Scientist: What surface does this antibody Fv cover on its target, a thioredoxin family protein from Actinomycetes?

The target sequence is: MVQVLVLYFASCPNWPEAGRRVRHALDQVGHPETAVTFVPVETDAEAAALGLRGSPTITVDGEDLFPAVLPPAGLSCRIYPTTSGPAGVPDLPDLIAALRERARR

The starting design is: VH: QVQLVQSGAEVKKPGASVKVSCKASGYTSTWIVIHWVRQAPGQGLEWMGETNPELDQTTYNEKFKGKATMTRDTSTSTAYMELSSLRSEDTAVYYCTIQDVLKGRLAYWGQGTLVTVSS VL: DIVMTQTPLSLSVTPGQPASISCRSSQSFSNPIALAFIEWYLQKPGQSPKLLIYKLSNRASGVPDRFSGSGSGTGFTLKISRVEAEDVGVYYCFQGFTPPPTFGGGTKLEIK

Predicted structure:
Amino acid sequence: MVQVLVLYFASCPNWPEAGRRVRHALDQVGHPETAVTFVPVETDAEAAALGLRGSPTITVDGEDLFPAVLPPAGLSCRIYPTTSGPAGVPDLPDLIAALRERARR
Amino acid sequence: QVQLVQSGAEVKKPGASVKVSCKASGYTSTWIVIHWVRQAPGQGLEWMGETNPELDQTTYNEKFKGKATMTRDTSTSTAYMELSSLRSEDTAVYYCTIQDVLKGRLAYWGQGTLVTVSS
Amino acid sequence: DIVMTQTPLSLSVTPGQPASISCRSSQSFSNPIALAFIEWYLQKPGQSPKLLIYKLSNRASGVPDRFSGSGSGTGFTLKISRVEAEDVGVYYCFQGFTPPPTFGGGTKLEIK
């Protein structure tokens, strides 16, 4: 079973949109039954323990979905590279590709 | 301040269906994940499923797929759970609960709705 | 499904004495995030369940500091440092990480 989490720090505004895009990507890759769960992270100790590497952080089975360049753990707003430039959330094609690759493991 | 008010007790015959409602008030967050929990008489608690209206996401415990249908009406802040093809073993108290964004998954509980299925 | 096994099934305690309730999961949670989904609930006689502990060890609003939660791996513990009469009821552990979320079977606390 795939566990999909959106870890977030409430002061960063992008976690709702991240959740919506992840839901959309999971539906497109054929996993409509896989829930997306939001996990609020409030302290630096929680960020280190739970693996919040800037908000939002998207994990699949406890691993960051975008591991190629991980920012340090912390209560900061995360920047994702996209084809349209840096953004606060991954774009949908990158989410679909990452979820498909994760499912092959 | 958060209140969950459920519809009243129901007595049904086997084969019927029932729709339990759960009206939420006093909650200021736009993120309200609504859960349903069953408690058969003299028994423990059993998670049935959840609805996340922001994500248009409904997740069922596999045990209750086909038995329960969970819906909501955001304009009235009301969640519904319909149980179909009722059997005597569906006799239970059914609770709705809501998640608190900063707290646990089942932070606030309704008063429960007793559904009795008898011939 | 993850089975959460509680011990003891019932507990009779003299007021002022400590109590300890154990909860064991049928599988170890390999993901350390799983501990953020360990919770405890109390159902007092004639009432709906209420949240006591979330994120393994955080007390819910209004819960006295005599309640504490801890654990790791497969073993989780709720402790009451000094039991009071208002603590009677059935205690449930809960895991919300591995679908479907599951409760323990319950531990009934009574006053001796």

Colleague: It covers a stretch of strands with neighbouring helices and loops, where hydrophobic side chains lie among arginines and glutamates. Every structure and binding outcome here is computed, not measured. HC and LC mark the binder's heavy and light chains, each numbered sequentially rather than by an antibody scheme. Each candidate is compared with the working design, the best so far.

Scientist: Assume HC L55W+V101A is introduced. Is binding predicted to drop?

Colleague: Yes, it's predicted to drop sharply. HC Leu55 nestles against target Gly19, Arg20, Val36 and Phe38, while HC Val101 meets target Tyr8. The variant cannot be placed reliably. Tryptophan may crowd its site, or alanine may leave a gap.

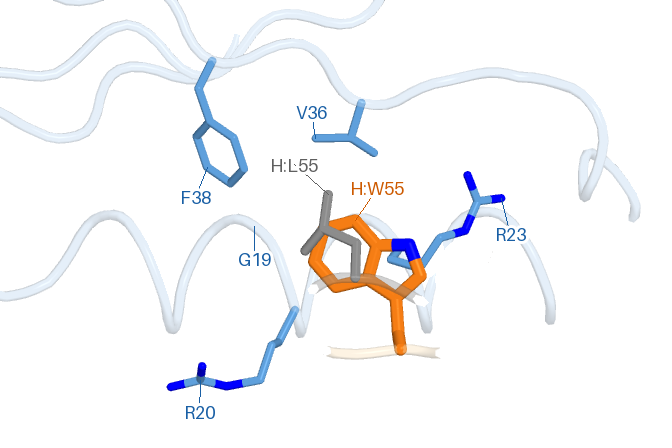
HC L55W near target Gly19, Arg20, Val36 and Phe38, with the old side chain gray, the new one orange and target residues blue. Each close-up shows one of several predicted models, with close polar atoms joined by dashes; the text goes by what most predictions agree on, which may be fewer bonds.

Scientist: Predict the direction in which LC I33Y shifts affinity.

Colleague: Downward; predicted affinity drops. LC Ile33, in CDR-L1, rests on target Leu5 and Leu50. Tyrosine's placement is uncertain, but those leucines plausibly prefer a compact aliphatic partner to a long ring with a polar tip.

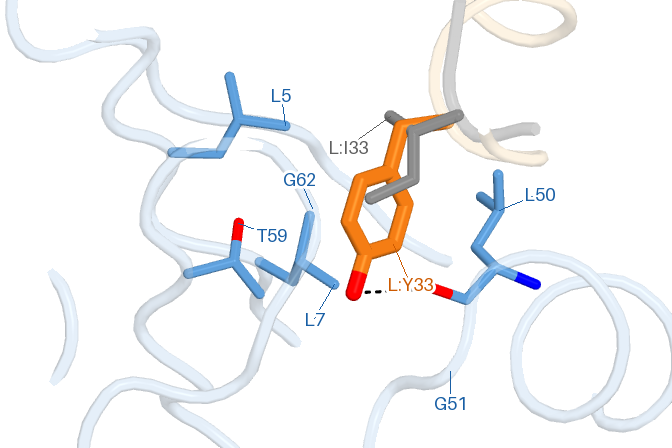
LC I33Y near target Leu5, Leu7 and Leu50.

Scientist: Is the HC L55F variant a weaker or stronger partner?

Colleague: Weaker, the prediction suggests, with no dependable pose. Phenylalanine is hydrophobic like leucine, so the site by target Gly19 and Val36 seems to select for shape too.

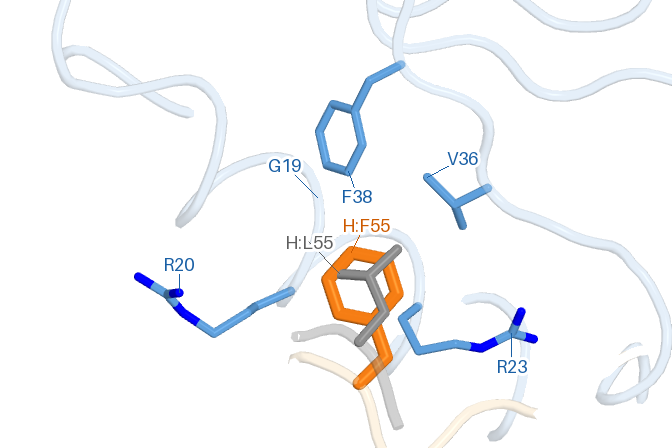
HC L55F near target Gly19, Arg20, Val36 and Phe38.

Scientist: Assume LC F37Y is introduced. Does predicted binding drop?

Colleague: Yes, it's predicted to drop. LC Phe37 lies against target Thr37 and Val39. The new contacts are unresolved, but tyrosine adds only a hydroxyl, which may be costly to bury without a hydrogen-bond partner.

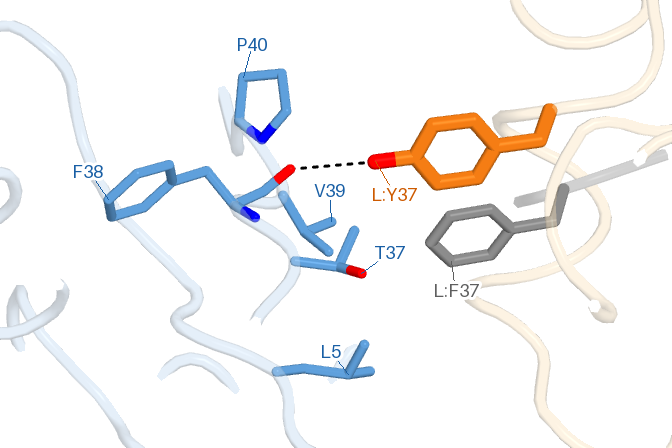
LC F37Y near target Leu5, Thr37 and Val39.

Scientist: Which way does HC E54S+Q57S shift affinity?

Colleague: Steeply downward, as modelled. In CDR-H2, HC Glu54 forms a salt bridge with target Arg20. HC Gln57 hydrogen-bonds to target Arg23 and the Val36 backbone, and leans on Arg23 and Ala35. No trustworthy pose emerges. Serines are probably too short for those bonds, though the two losses cannot be separated.

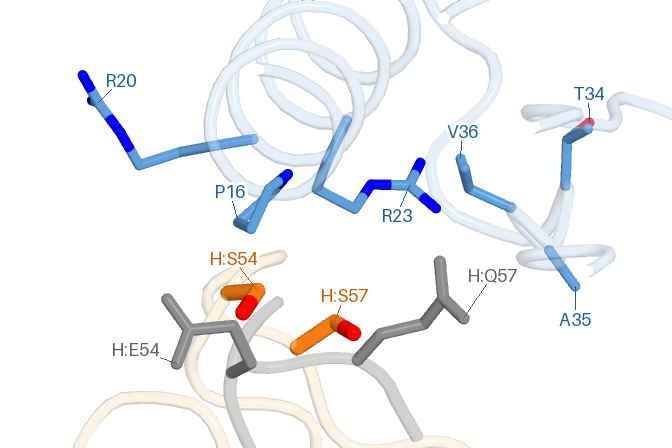
HC E54S+Q57S near target Arg20, Arg23, Ala35 and Val36.

Scientist: Does HC L55E make a weaker or stronger partner?

Colleague: Far weaker, by prediction. Its geometry is uncertain, but glutamate would put a charge where leucine covers target Val36 and Phe38. Stripping water from that charge probably costs more than nearby target Arg20 repays. The starting sequence remains the working design.

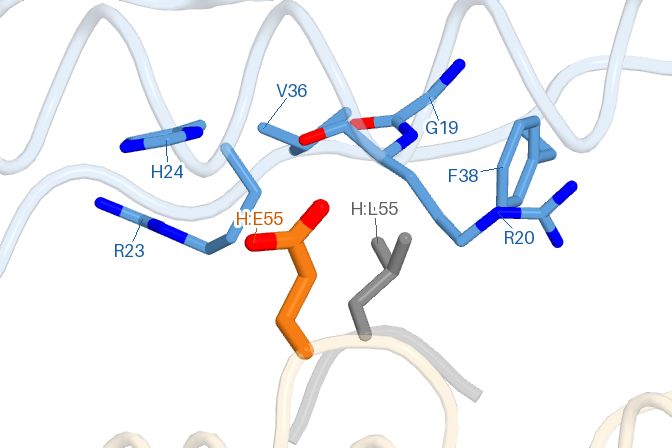
HC L55E laid onto the earlier design's pose, near target Arg20, Arg23, Val36 and Phe38.

Scientist: Suppose HC W31Y+L102R goes in. Is binding expected to drop?

Colleague: No, it's predicted to rise greatly, and this becomes the working design. HC Tyr31 rests on target Trp15, as tryptophan does. In CDR-H3, HC Leu102 lies against target Glu42, whereas arginine forms a salt bridge with it and reaches target Ala10. LC Lys55 gives up its own bridge to that glutamate. Arginine seems a natural neighbour for an acid, but neither swap can be credited alone.

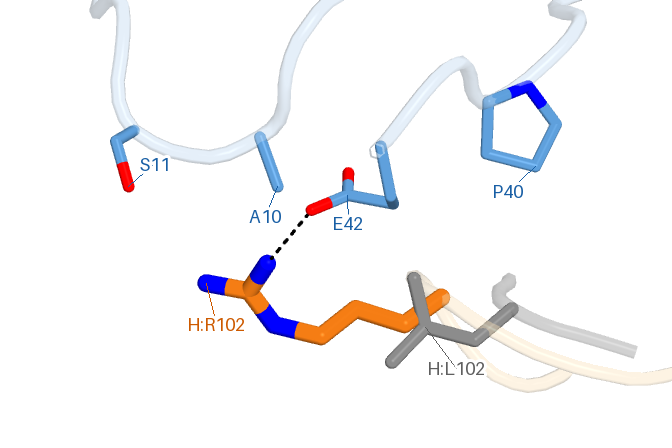
HC L102R near target Ala10, Pro40 and Glu42.

Scientist: Predict how HC R102A shifts affinity.

Colleague: In neither direction; predicted affinity is about unchanged, so HC Arg102 stays. Alanine still touches target Glu42 but loses the salt bridge and the target Ala10 contact. LC Lys55 regains its bridge to that glutamate, perhaps compensating. The arginine itself therefore looks dispensable.

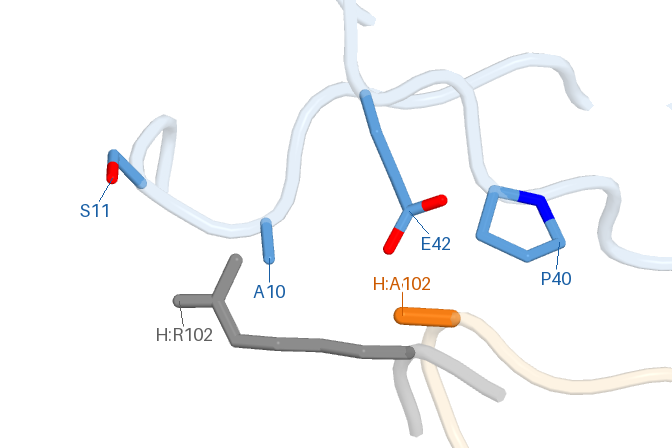
HC R102A near target Ala10 and Glu42.

Scientist: Is the HC N52F candidate weaker or stronger?

Colleague: Stronger, as computed, and the swap is carried forward. HC Asn52 only grazes target Phe38, while phenylalanine packs against it, plausibly covering a hydrophobic ring better than a small amide can. HC Val101 now meets that ring too, and HC Arg102 trades its bridge to target Glu42 for contact with target Trp15.

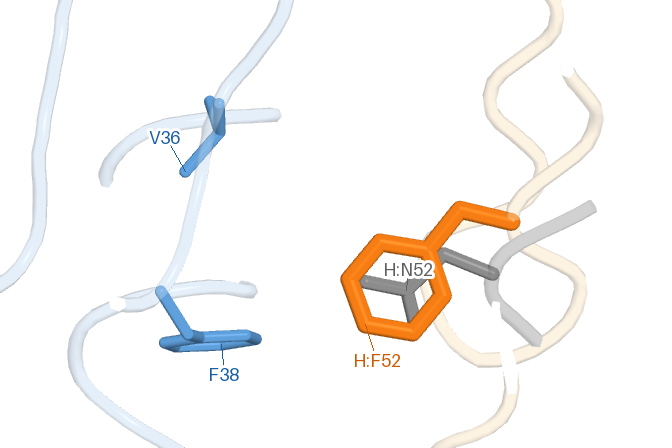
HC N52F near target Val36 and Phe38.

Scientist: Assume LC N31R+K55R is introduced. Is binding predicted to fall?

Colleague: No, it's predicted to rise, and both swaps join the working design. LC Asn31 skims target Asp61 and Gly62, whereas the longer arginine hydrogen-bonds to the Gly62 backbone. LC Arg55 keeps lysine's hydrogen bond to the target Pro40 backbone and salt bridge with target Glu46. Elsewhere, HC Thr59 settles on target Ala35 and LC Pro32 on target Ala49. The added reach may help, but this pair alone cannot show which swap matters.

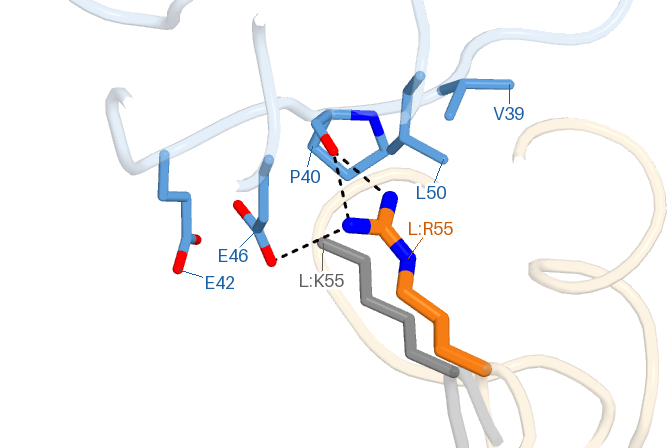
LC K55R near target Pro40, Glu42 and Glu46.

Scientist: In which direction does HC Y31W move affinity?

Colleague: Neither; modelled affinity holds, and tyrosine stays. Both rings cover target Trp15 and Pro16. Tryptophan also reaches target Phe38, while HC Gln57 loses its packing against target Val36. Either aromatic seems adequate in this background.

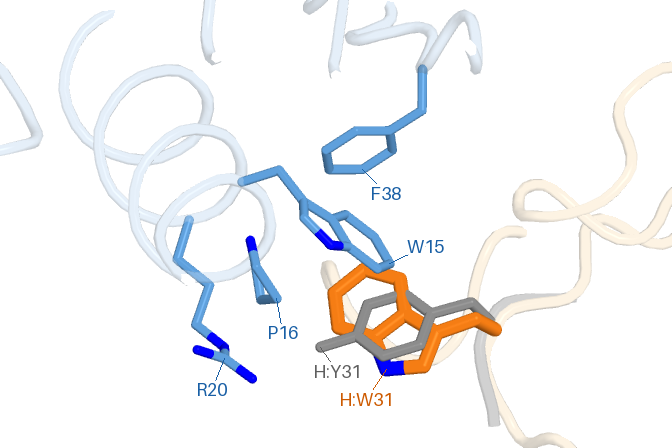
HC Y31W near target Trp15, Pro16 and Phe38.

Scientist: Is HC Y31W + LC R55K a weaker or stronger partner?

Colleague: Apparently neither, by prediction, so the pair is not kept. Tryptophan again adds target Phe38, and lysine preserves the bonds to target Pro40 and Glu46. Since restoring lysine changes little relative to the previous candidate, LC Arg31 is the likelier source of the earlier light-chain gain.

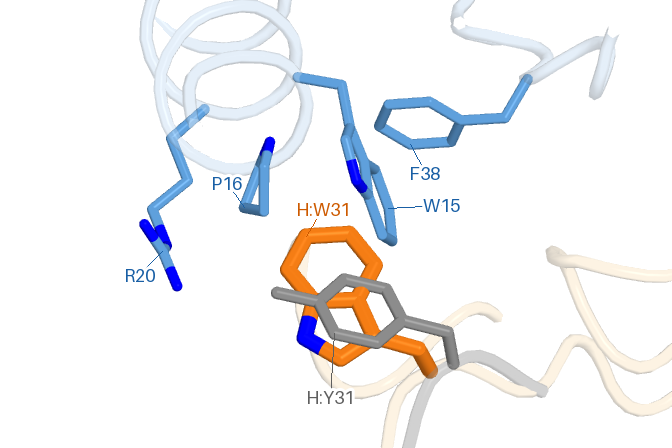
HC Y31W beside target Trp15, Pro16, Arg20 and Phe38.

Scientist: Suppose HC Y31W + LC A36F is introduced. Does binding drop?

Colleague: No, it's predicted to stay level, and the working design stands. Tryptophan behaves as before. LC Ala36 now only brushes target Leu50, while phenylalanine lies against both Leu50 and Glu46. However, HC Thr59 and LC Pro32 lose their contacts with target Ala35 and Ala49, which may offset the gain.

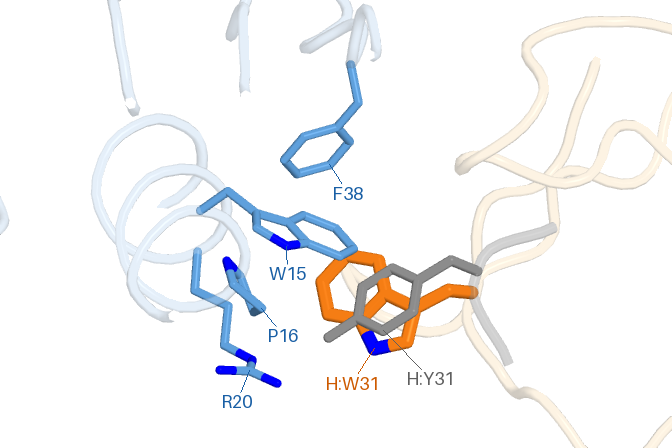
HC Y31W with target Trp15, Pro16 and Phe38.

Scientist: Predict the direction in which LC N58K shifts affinity.

Colleague: Neither; affinity is expected to stay similar, so asparagine remains. LC Asn58 has no stable contact with the target, and lysine gains a salt bridge with target Glu46. That acid already pairs with LC Arg55, so another cation may add little.

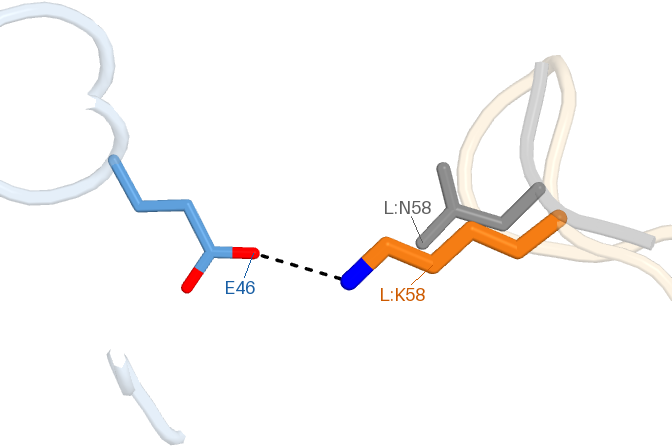
LC N58K near target Glu46.

Scientist: Is HC R105F + LC F37Y weaker or stronger?

Colleague: Much weaker, as modelled, and it is set aside. Neither side chain at HC 105 steadily touches the target. LC Phe37 sits on target Leu5, Thr37 and Val39, but tyrosine merely skims target Phe38, Val39 and Pro40. Packing on target Val2, Ala35 and Val36 is also reduced, although LC Ile33 gains target Val39 and LC Arg55 bridges to target Glu42. Tyrosine is suspect because it also fares worse alone, but an indirect effect of the HC swap remains possible.

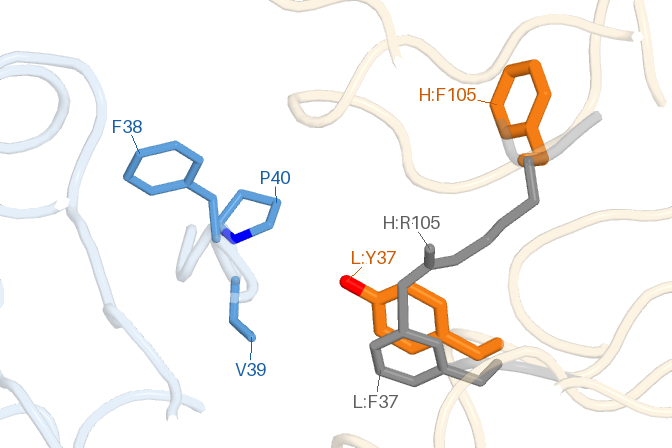
LC F37Y + HC R105F, with the old binder laid onto the new pose, near target Phe38, Val39 and Pro40.

Scientist: Assume HC Q99K + LC R55K is introduced. Is binding predicted to drop?

Colleague: No, it's predicted to hold steady, and neither swap is adopted. HC 99 makes no lasting target contact either way. LC Lys55 keeps the bridge to target Glu46 but loses the hydrogen bond to target Pro40. LC Ile33 picks up target Leu7 while LC Pro32 leaves target Ala49, possibly an even trade.

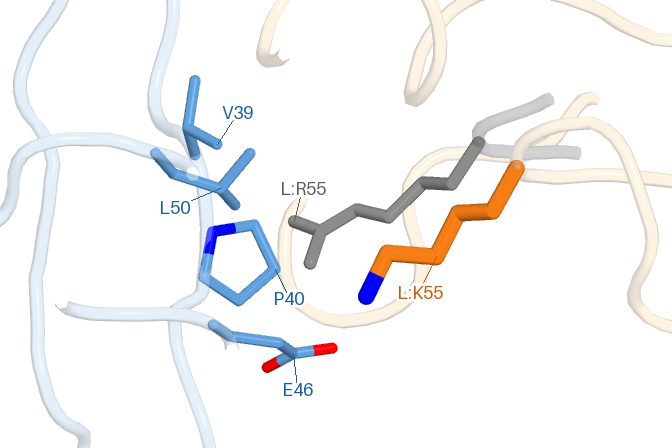
LC R55K near target Pro40 and Glu46.

Scientist: Which way does LC G96S shift affinity?

Colleague: Neither way; computed affinity is about the same, and glycine stays. LC Gly96, in CDR-L3, hardly reaches target Gln3, and serine finds no consistent partner, so there seems little to gain or lose.

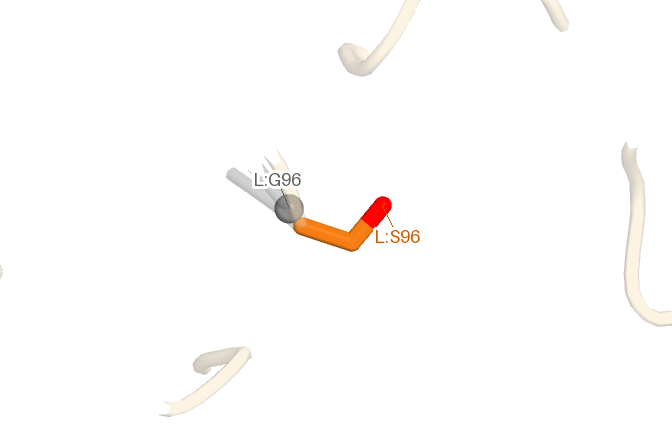
LC G96S, with no target residue close enough to be drawn.

Scientist: Is HC T59S + LC G96S a weaker or stronger partner?

Colleague: Neither, the prediction suggests, so the working design is unchanged. Without threonine's methyl group, HC Ser59 only brushes target Ala35, and LC Ser96 again lacks a steady target contact. HC Gln57 and LC Pro32 also lose packing on target Val36 and Ala49. The contacts don't explain why these losses cost so little.

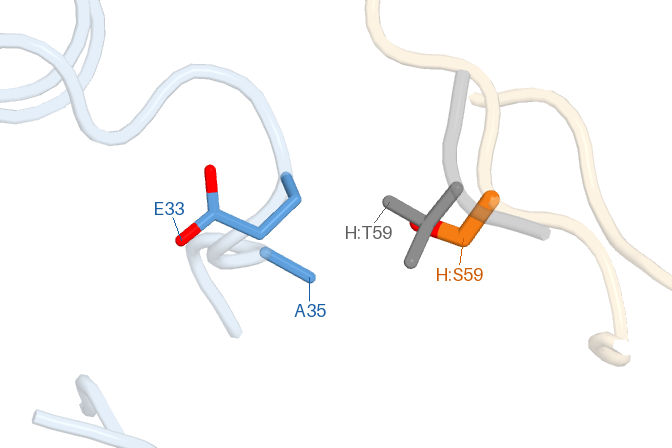
HC T59S near target Glu33 and Ala35.

Scientist: Which design is best overall?

Colleague: The one carrying HC W31Y+N52F+L102R and LC N31R+K55R. It is predicted to bind far better than the start, with a confidently modelled interface.

Its sequence is: VH: QVQLVQSGAEVKKPGASVKVSCKASGYTSTYIVIHWVRQAPGQGLEWMGETFPELDQTTYNEKFKGKATMTRDTSTSTAYMELSSLRSEDTAVYYCTIQDVRKGRLAYWGQGTLVTVSS VL: DIVMTQTPLSLSVTPGQPASISCRSSQSFSRPIALAFIEWYLQKPGQSPKLLIYRLSNRASGVPDRFSGSGSGTGFTLKISRVEAEDVGVYYCFQGFTPPPTFGGGTKLEIK

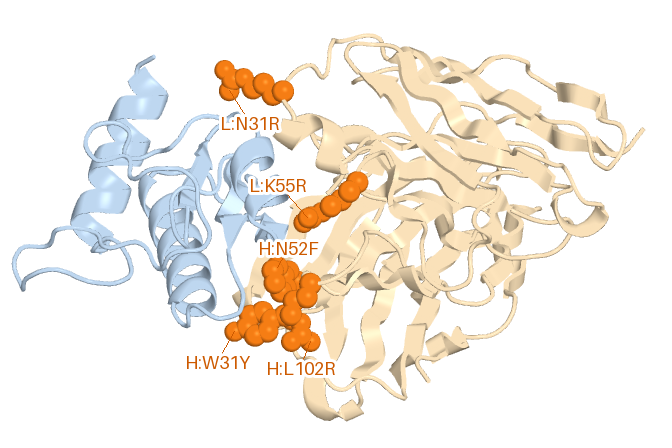
The whole final complex, with the target pale blue, the binder pale orange and side chains that differ from the start as orange spheres.

Scientist: So what does this target want from a binder?

Colleague: The predictions favor closely fitted hydrophobic side chains: leucine at HC 55 and phenylalanine at HC 52 around target Phe38, isoleucine at LC 33 on target Leu5 and Leu50, and phenylalanine at LC 37 on target Thr37 and Val39. At HC 31, either tyrosine or tryptophan serves against target Trp15 and Pro16.

Around these, they favor polar side chains long enough to reach their partners. HC Glu54 and Gln57, judged only as a pair, engage target Arg20 and Arg23. LC Arg31 reaches the target Gly62 backbone, and arginine or lysine at LC 55 pairs with target Glu46. HC 102 accepts arginine or alanine.

They argue against aromatic bulk or a negative charge at HC 55, tyrosine at LC 33 or LC 37, and shortening HC 54 and 57 together. Extra contacts from LC 36 or LC 58 bring no clear predicted gain, so preserving the fit of the hydrophobic positions comes first.